Interviewer: The target is an HPt domain-containing protein from Nitrososphaerota: MGKGILNFMNSLLAGKFAEAERSLERMEKKSKTPEERRVIHALRGLLNAYQLDDRDSLIYRIFMDADPQENAREVLKALELHLKQLDKGSDGYFEAWSFILKNIKSLPIPHRLRAENQEEAS

The starting nanobody, numbered sequentially like the target, is: QVQLAETGGGLVQPGGARTLSCAASESISRLLVIGWYRQAPGKPRELVAEIFIGGFISYGDSLKGRFTISRDNAANTVNLQMNNLAPEDTALYYCNALPILSRDRGNYWGQGTQVTVSS

In silico complex, binder last:
């Protein structure tokens, strides 16, 4: 599941939406548990938000400020503390977000933000 | 700085219903978590209901089925519909929010609104 999440995210943030959708469909076909289906649900929501250019979405909020790694670490810490206080067990929805946040530095800057920075500099 | 304002508290008869509303100073789309907690005198504060970013909803263990949380994006509020209220639901109800980026400020709390269920 983890390698599939990174493949999906790389395609998505590069703006390769058809490739991202195919990656998600492959993961969905291989999913066997309700937990894995919750991972798919989280990724599909992220696909929809990024396709619609929802600038209030979590991914944009992490990357739009100056330090995406620090921002991701801050969100992850706050999320984990909050879930621990609720004594909640593992959940695929939150595990998907946790995995993405832990791997933020291996992901590309969202393609729309890269394009905008280049246009402003020129 | 997220500011939260609760409304809708008051006196309710047993079996009655009430809707609490939490107005936020920032777009609720910028919040990682927003929801409701309550605290009765002499008891620890407990989760009533909350909405996570992306729409996932979690309810307190003993409250499922009687209480419903929802958000109103047009009004920028998060509402708690409480049905079939009983004296044990008497408490101070707090709105709580955790921004996506808290910048070391942590969770934000409202002042609370009192709900009193009396015979």
């Amino acid at each position: 599941m983890g390698k599939g999440i990174l493949n999906f995210m790389n395609s998505l943030l590069a703006g390769k939406f058809a490739e991202a959708e195919r990656s998600l469909e492959r993961m969905e076909k291989k999913s066997k548990t309700p937990e894995e289906r919750r991972v798919i649900h989280a990724l599909r929501g992220l696909l929809n938000a990024y396709q619609l250019d929802d600038r209030d979405s979590l991914i944009y909020r992490i990357f739009m400020d100056a330090d995406p790694q620090e921002n991701a670490r801050e969100v992850l810490k706050a999320l984990e503390l909050h879930l621990k206080q609720l004594d909640k067990g593992s959940d695929g929805y939150f595990e998907a977000w946790s995995f993405i946040l832990k791997n933020i530095k291996s992901l590309p800057i969202p393609h729309r933000l890269r394009a905008e920075n280049q246009e402003e500099a020129s | 700085q997220v500011q939260l304002a609760e409304t809708g508290g008051g006196l309710v008869q047993p079996g009655g219903a009430r809707t609490l509303s939490c107005a936020a100073s920032e777009s609720i789309s910028r919040l990682l978590v927003i929801g409701w907690y309550r605290q009765a005198p002499g008891k620890p504060r407990e989760l009533v209901a909350e909405i996570f970013i992306g729409g996932f909803i979690s309810y307190g263990d003993s409250l499922k089925g009687r209480f419903t949380i929802s958000r109103d994006n047009a009004a920028n509020t998060v509402n708690l519909q409480m049905n079939n209220l009983a004296p044990e639901d008497t408490a101070l109800y707090y709105c709580n929010a955790l921004p996506i980026l808290s910048r070391d400020r942590g969770n934000y709390w409202g002042q609370g609104t009192q709900v009193t269920v009396s015979s």

Designer: All structures and outcomes here are computed predictions, not measurements.

Interviewer: What does L32F do to the nanobody?

Designer: Leu32, in CDR1, rests against the target's Val75 and Leu79. The variant ranks worse than the starting design, which remains our template. No reliable binding arrangement emerges, so I can only suggest that the larger ring fits poorly in these surroundings.

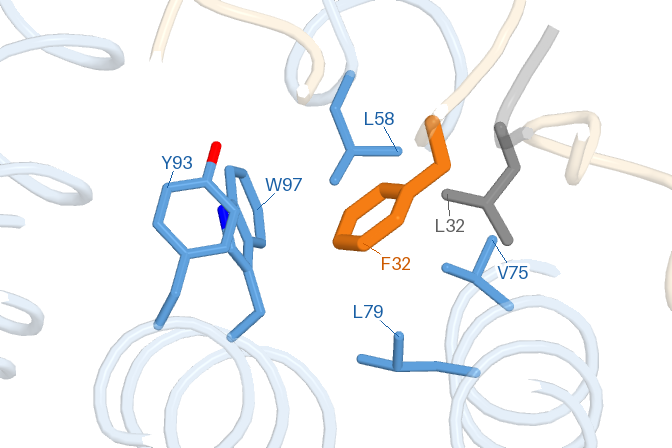
L32F beside target Leu58, Val75, Leu79, Tyr93 and Trp97, with the old side chain gray, the new one orange and target residues blue. In every panel, a dashed line is a polar contact in that particular model; a bond that most other predictions lack is treated as absent in the text.

Interviewer: How about S102Y, in CDR3?

Designer: Ser102 just grazes the target's Glu74. Tyrosine is expected to reduce affinity. The complex is too uncertain to read contacts from, though a bulky ring may be hard to accommodate at this edge.

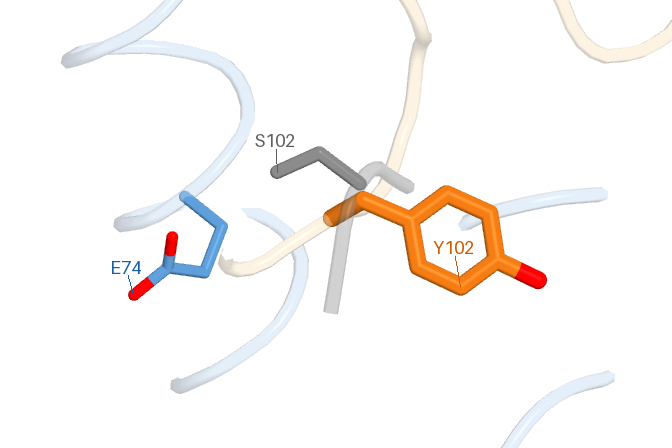
S102Y with the target's Glu74.

Interviewer: Back at position 32, what happens with L32Y?

Designer: It replaces the same leucine that meets target Val75 and Leu79, and it scores far below the template. Again the nanobody cannot be placed reliably. Tyrosine may share phenylalanine's size problem while also pushing a polar hydroxyl into a greasy patch.

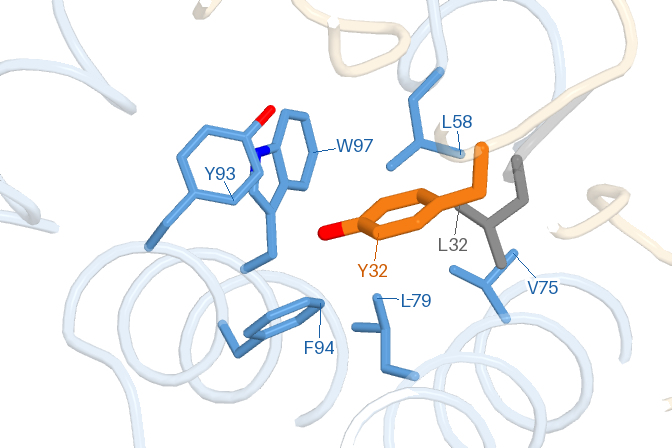
L32Y among target Leu58, Val75, Leu79, Tyr93, Phe94 and Trp97.

Interviewer: And F52W, in CDR2?

Designer: Phe52 lies against the target's His82 and Phe94. Tryptophan is predicted to be damaging. There is no trustworthy structure to inspect, but its double ring could be too large for the space.

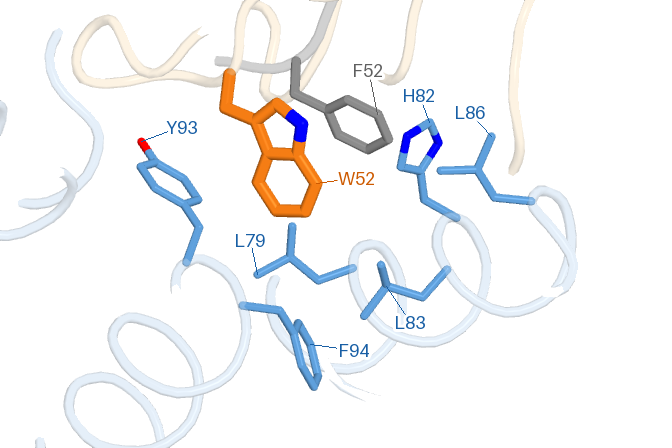
F52W with target Leu79, His82, Leu83, Leu86, Tyr93 and Phe94.

Interviewer: What comes of S58E?

Designer: The nanobody's Ser58, also in CDR2, hydrogen-bonds to target Lys88. The variant ranks about level with the template and is not kept. Glutamate lies along that lysine and forms a salt bridge, whose benefit may be offset by the cost of stripping water from both charges.

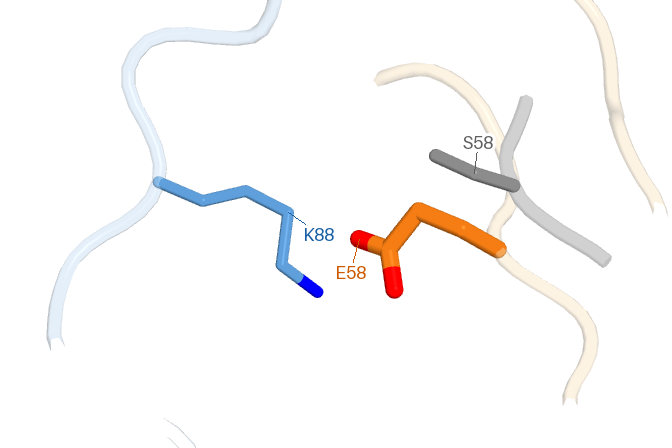
S58E with the target's Lys88.

Interviewer: What about P99A?

Designer: Pro99, in CDR3, has no lasting contact with the target. Alanine is expected to reduce affinity greatly, and no dependable binding mode appears. Proline restricts the backbone, so it may hold the loop in a shape that presents its neighbours, Leu98 and Ile100, to the target.

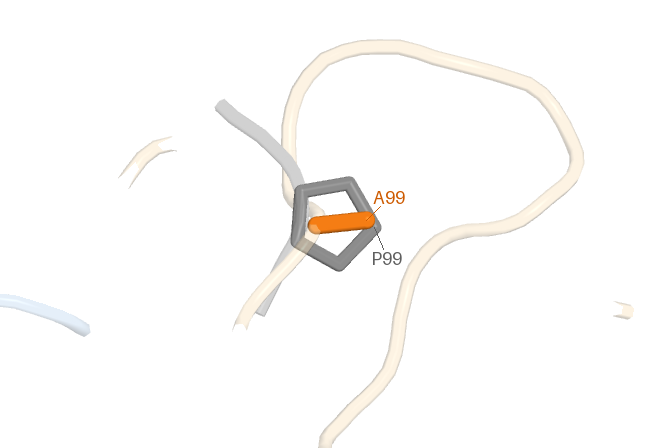
P99A, with no target residue near enough to draw.

Interviewer: How does S102I fare?

Designer: This is the serine that brushes target Glu74, and the variant scores below the template. Isoleucine reaches the target's Lys77 and Ala78, so the contacts alone don't explain the drop. Taken with tyrosine, it suggests that this position prefers something small and polar.

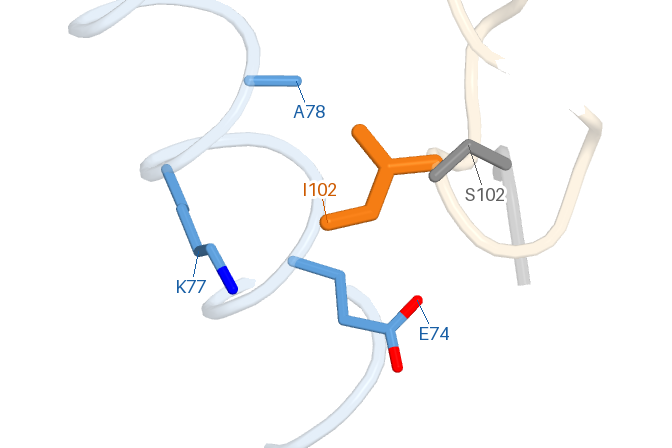
S102I beside target Glu74, Lys77 and Ala78.

Interviewer: What does S29K do in CDR1?

Designer: Ser29 sits against the target's Asp56. Lysine is expected to enhance affinity, and this variant becomes the template. It keeps that contact and adds a salt bridge to target Asp54, so a long, positive side chain probably suits this acidic loop.

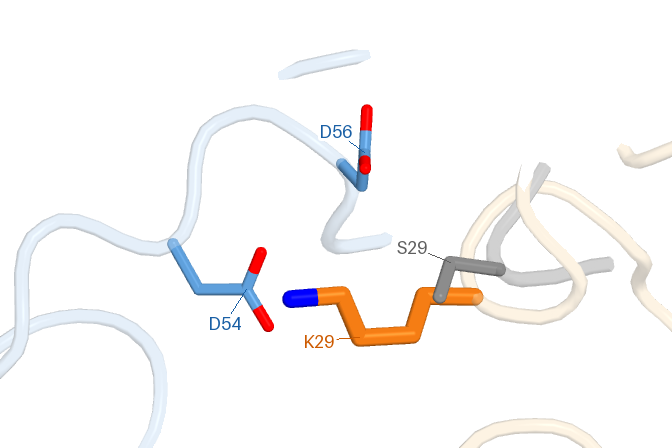
S29K with target Asp54 and Asp56.

Interviewer: What happens with L32F+I53D?

Designer: Leu32 touches target Val75 and Leu79, while Ile53, in CDR2, touches target Leu58 and makes a backbone hydrogen bond to Tyr93. The pair ranks far better and is carried forward as the template.

The nanobody shifts on the target. Phe32 now nestles among target Leu58, Leu79, Tyr93, Phe94 and Trp97, and Asp53 hydrogen-bonds to Tyr93. Elsewhere, the binder's Tyr37 gains a hydrogen bond to target Lys88, its Arg45 gains one to the backbone of Gln85, and its Glu50 forms a salt bridge with Arg38. Its Lys29 leaves both target aspartates, and its Val33 leaves His82.

The shift plausibly lets the ring enter a hydrophobic cluster. But L32F alone ranks worse on the starting design and I53D never appears alone, so neither gets individual credit.

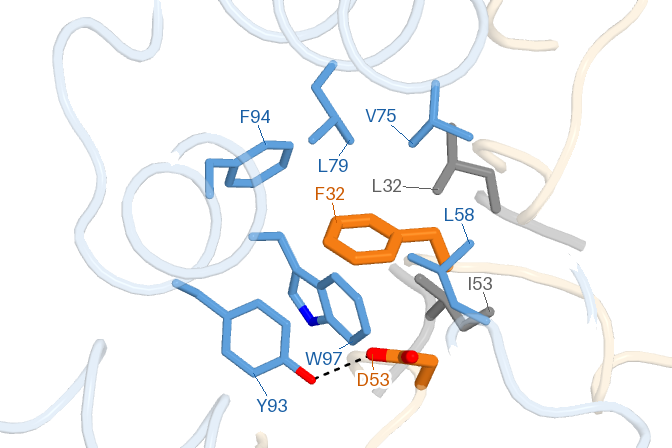
L32F+I53D with target Leu58, Val75, Leu79, Tyr93, Phe94 and Trp97.

Interviewer: And S102T on this template?

Designer: Ser102 now has no persistent partner on the target. Threonine is predicted to be tolerated, with no real gain, so serine stays. Threonine finds no partner either, which may be why it matters little, although the binder's Arg30 and Ile100 pick up contacts with target Arg61.

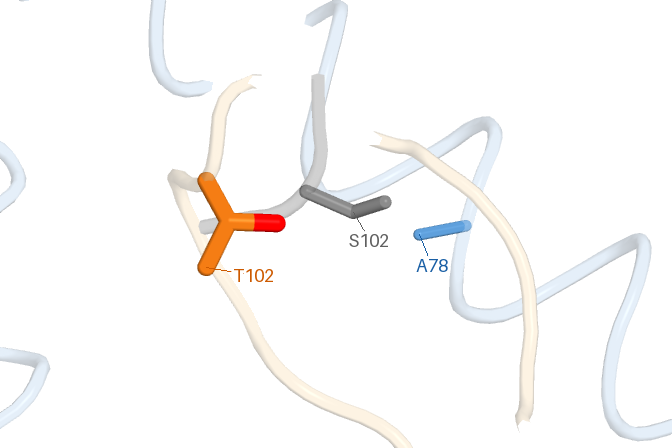
S102T near the target's Ala78.

Interviewer: What about I100L+L101W, in CDR3?

Designer: Ile100 meets target Ser57 and Leu58, and Leu101 meets target Arg61 and Asn71. Together the mutations score below the template. Leu100 retains only Leu58, and Trp101 only Asn71. The reshaped loop seems to fit less closely, though either mutation could be responsible.

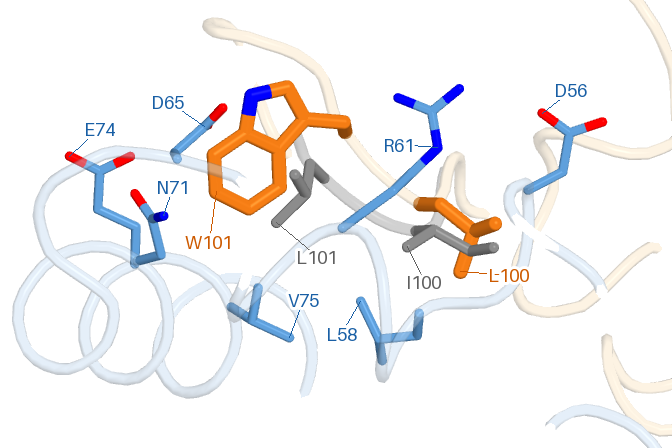
I100L+L101W with target Asp56, Leu58, Arg61, Asp65, Asn71, Glu74 and Val75.

Interviewer: How does F52Y compare?

Designer: In this template, Phe52 leans on the target's Tyr93 and Phe94. Tyrosine ranks worse. It keeps both contacts and hydrogen-bonds to target Arg38, but the binder's Glu50 loses its salt bridge to that arginine. The hydroxyl may be displacing a more valuable interaction.

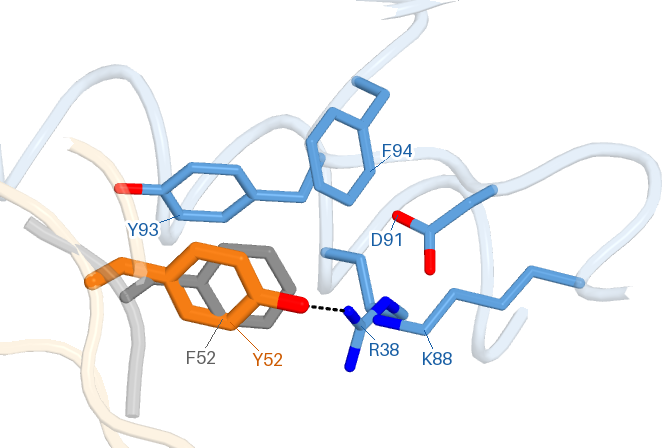
F52Y among target Arg38, Lys88, Asp91, Tyr93 and Phe94.

Interviewer: And F52P?

Designer: That replaces the same ring against target Tyr93 and Phe94, and is predicted to be severely damaging. Proline still touches both, but the surroundings rearrange. The binder's Val33 gains target His82 and Phe94, its Phe32 loses Tyr93, and its Tyr37 trades Leu86 and Lys88 for Gln85. Proline probably cannot replace a broad aromatic face, and may distort the backbone.

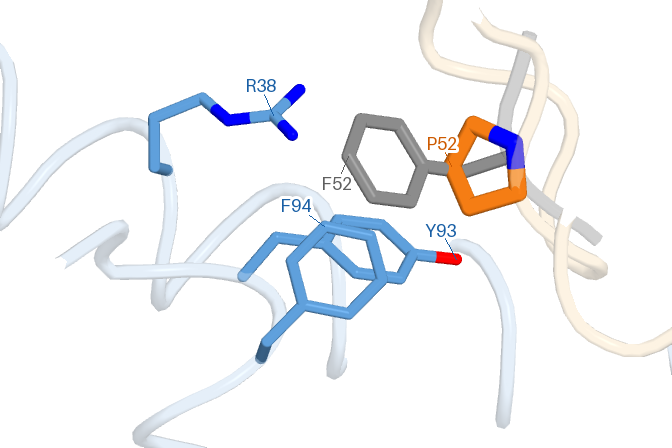
F52P with target Arg38, Tyr93 and Phe94.

Interviewer: What is the effect of S58T+N96D?

Designer: The binder's Ser58 now hydrogen-bonds to target Arg38, while its Asn96, in CDR3, skims His82 and Leu86. This variant scores far below the template. Thr58 only brushes Arg38, and Asp96 only brushes His82. The binder also loses Glu50's salt bridge to Arg38 and Tyr37's hydrogen bond to Lys88. Disruption of this polar network is a likely cause, but I can't separate the two mutations.

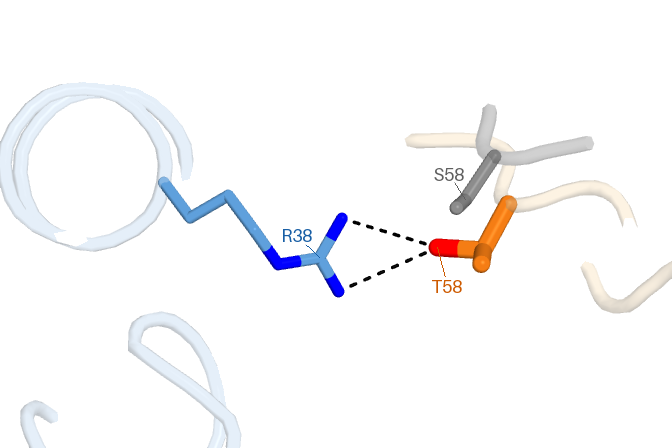
S58T with the target's Arg38.

Interviewer: What does I100V do?

Designer: It shortens the isoleucine lying against target Ser57 and Leu58. Valine is predicted to be advantageous and joins the template. It touches target Leu58 and Val75 and makes a backbone hydrogen bond to Arg61. Next door, the binder's Leu101 gains contacts with target Leu58 and Ile62, plus its own backbone bond to Arg61. The smaller branched side chain may let the loop settle closer.

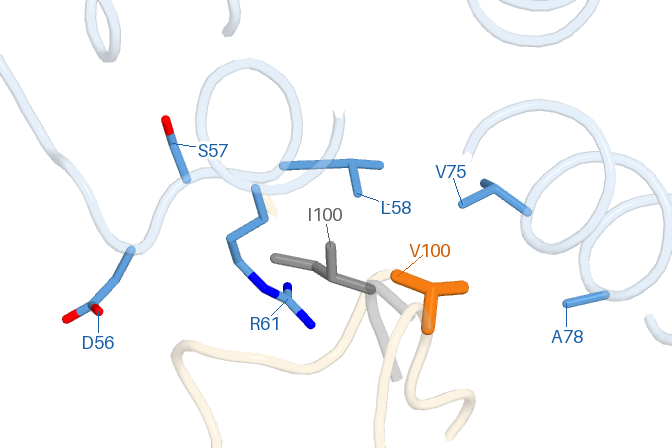
I100V with target Asp56, Ser57, Leu58, Arg61, Val75 and Ala78.

Interviewer: Which design is best overall?

Designer: The one carrying S29K+L32F+I53D+I100V, which ranks far better than the start and has a confidently predicted interface.

Its sequence is: QVQLAETGGGLVQPGGARTLSCAASESIKRLFVIGWYRQAPGKPRELVAEIFDGGFISYGDSLKGRFTISRDNAANTVNLQMNNLAPEDTALYYCNALPVLSRDRGNYWGQGTQVTVSS

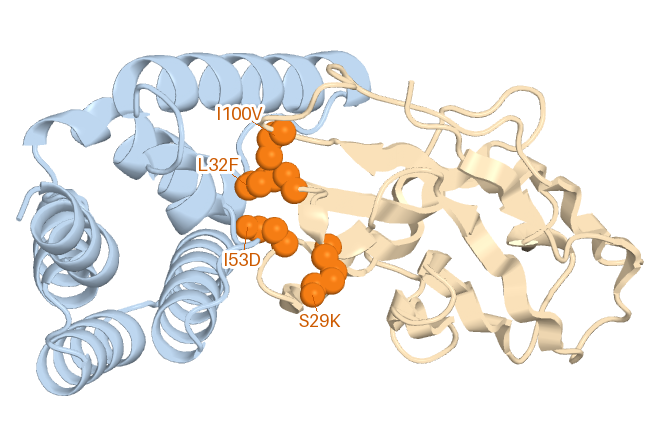
The final complex, with the target pale blue, the binder pale orange and side chains that differ from the start as orange spheres.

Interviewer: So what does this target want from a binder?

Designer: The predictions favor a hydrophobic centre. The binder's Phe32, accompanied by Asp53, fits among target Leu58, Leu79, Tyr93, Phe94 and Trp97, while its Phe52 and Phe56 add rings around Tyr93. In CDR3, the aliphatic Leu98, Val100 and Leu101 cover the target's helices, probably supported by Pro99.

Around that centre, they favor polar partners: binder Glu50 and Ser58 for target Arg38, binder Tyr37 and Glu50 for Lys88, binder Arg105 for Glu74, and binder Asn107 for His82 and Gln85. Lys29 helps before the shift but has no contact in the final model, so its continuing value is uncertain.

They disfavor tryptophan, tyrosine or proline at binder position 52, and the pairs I100L+L101W and S58T+N96D. On the starting design, they also disfavor alanine at 99, large side chains at 102, and an aromatic ring introduced alone at 32.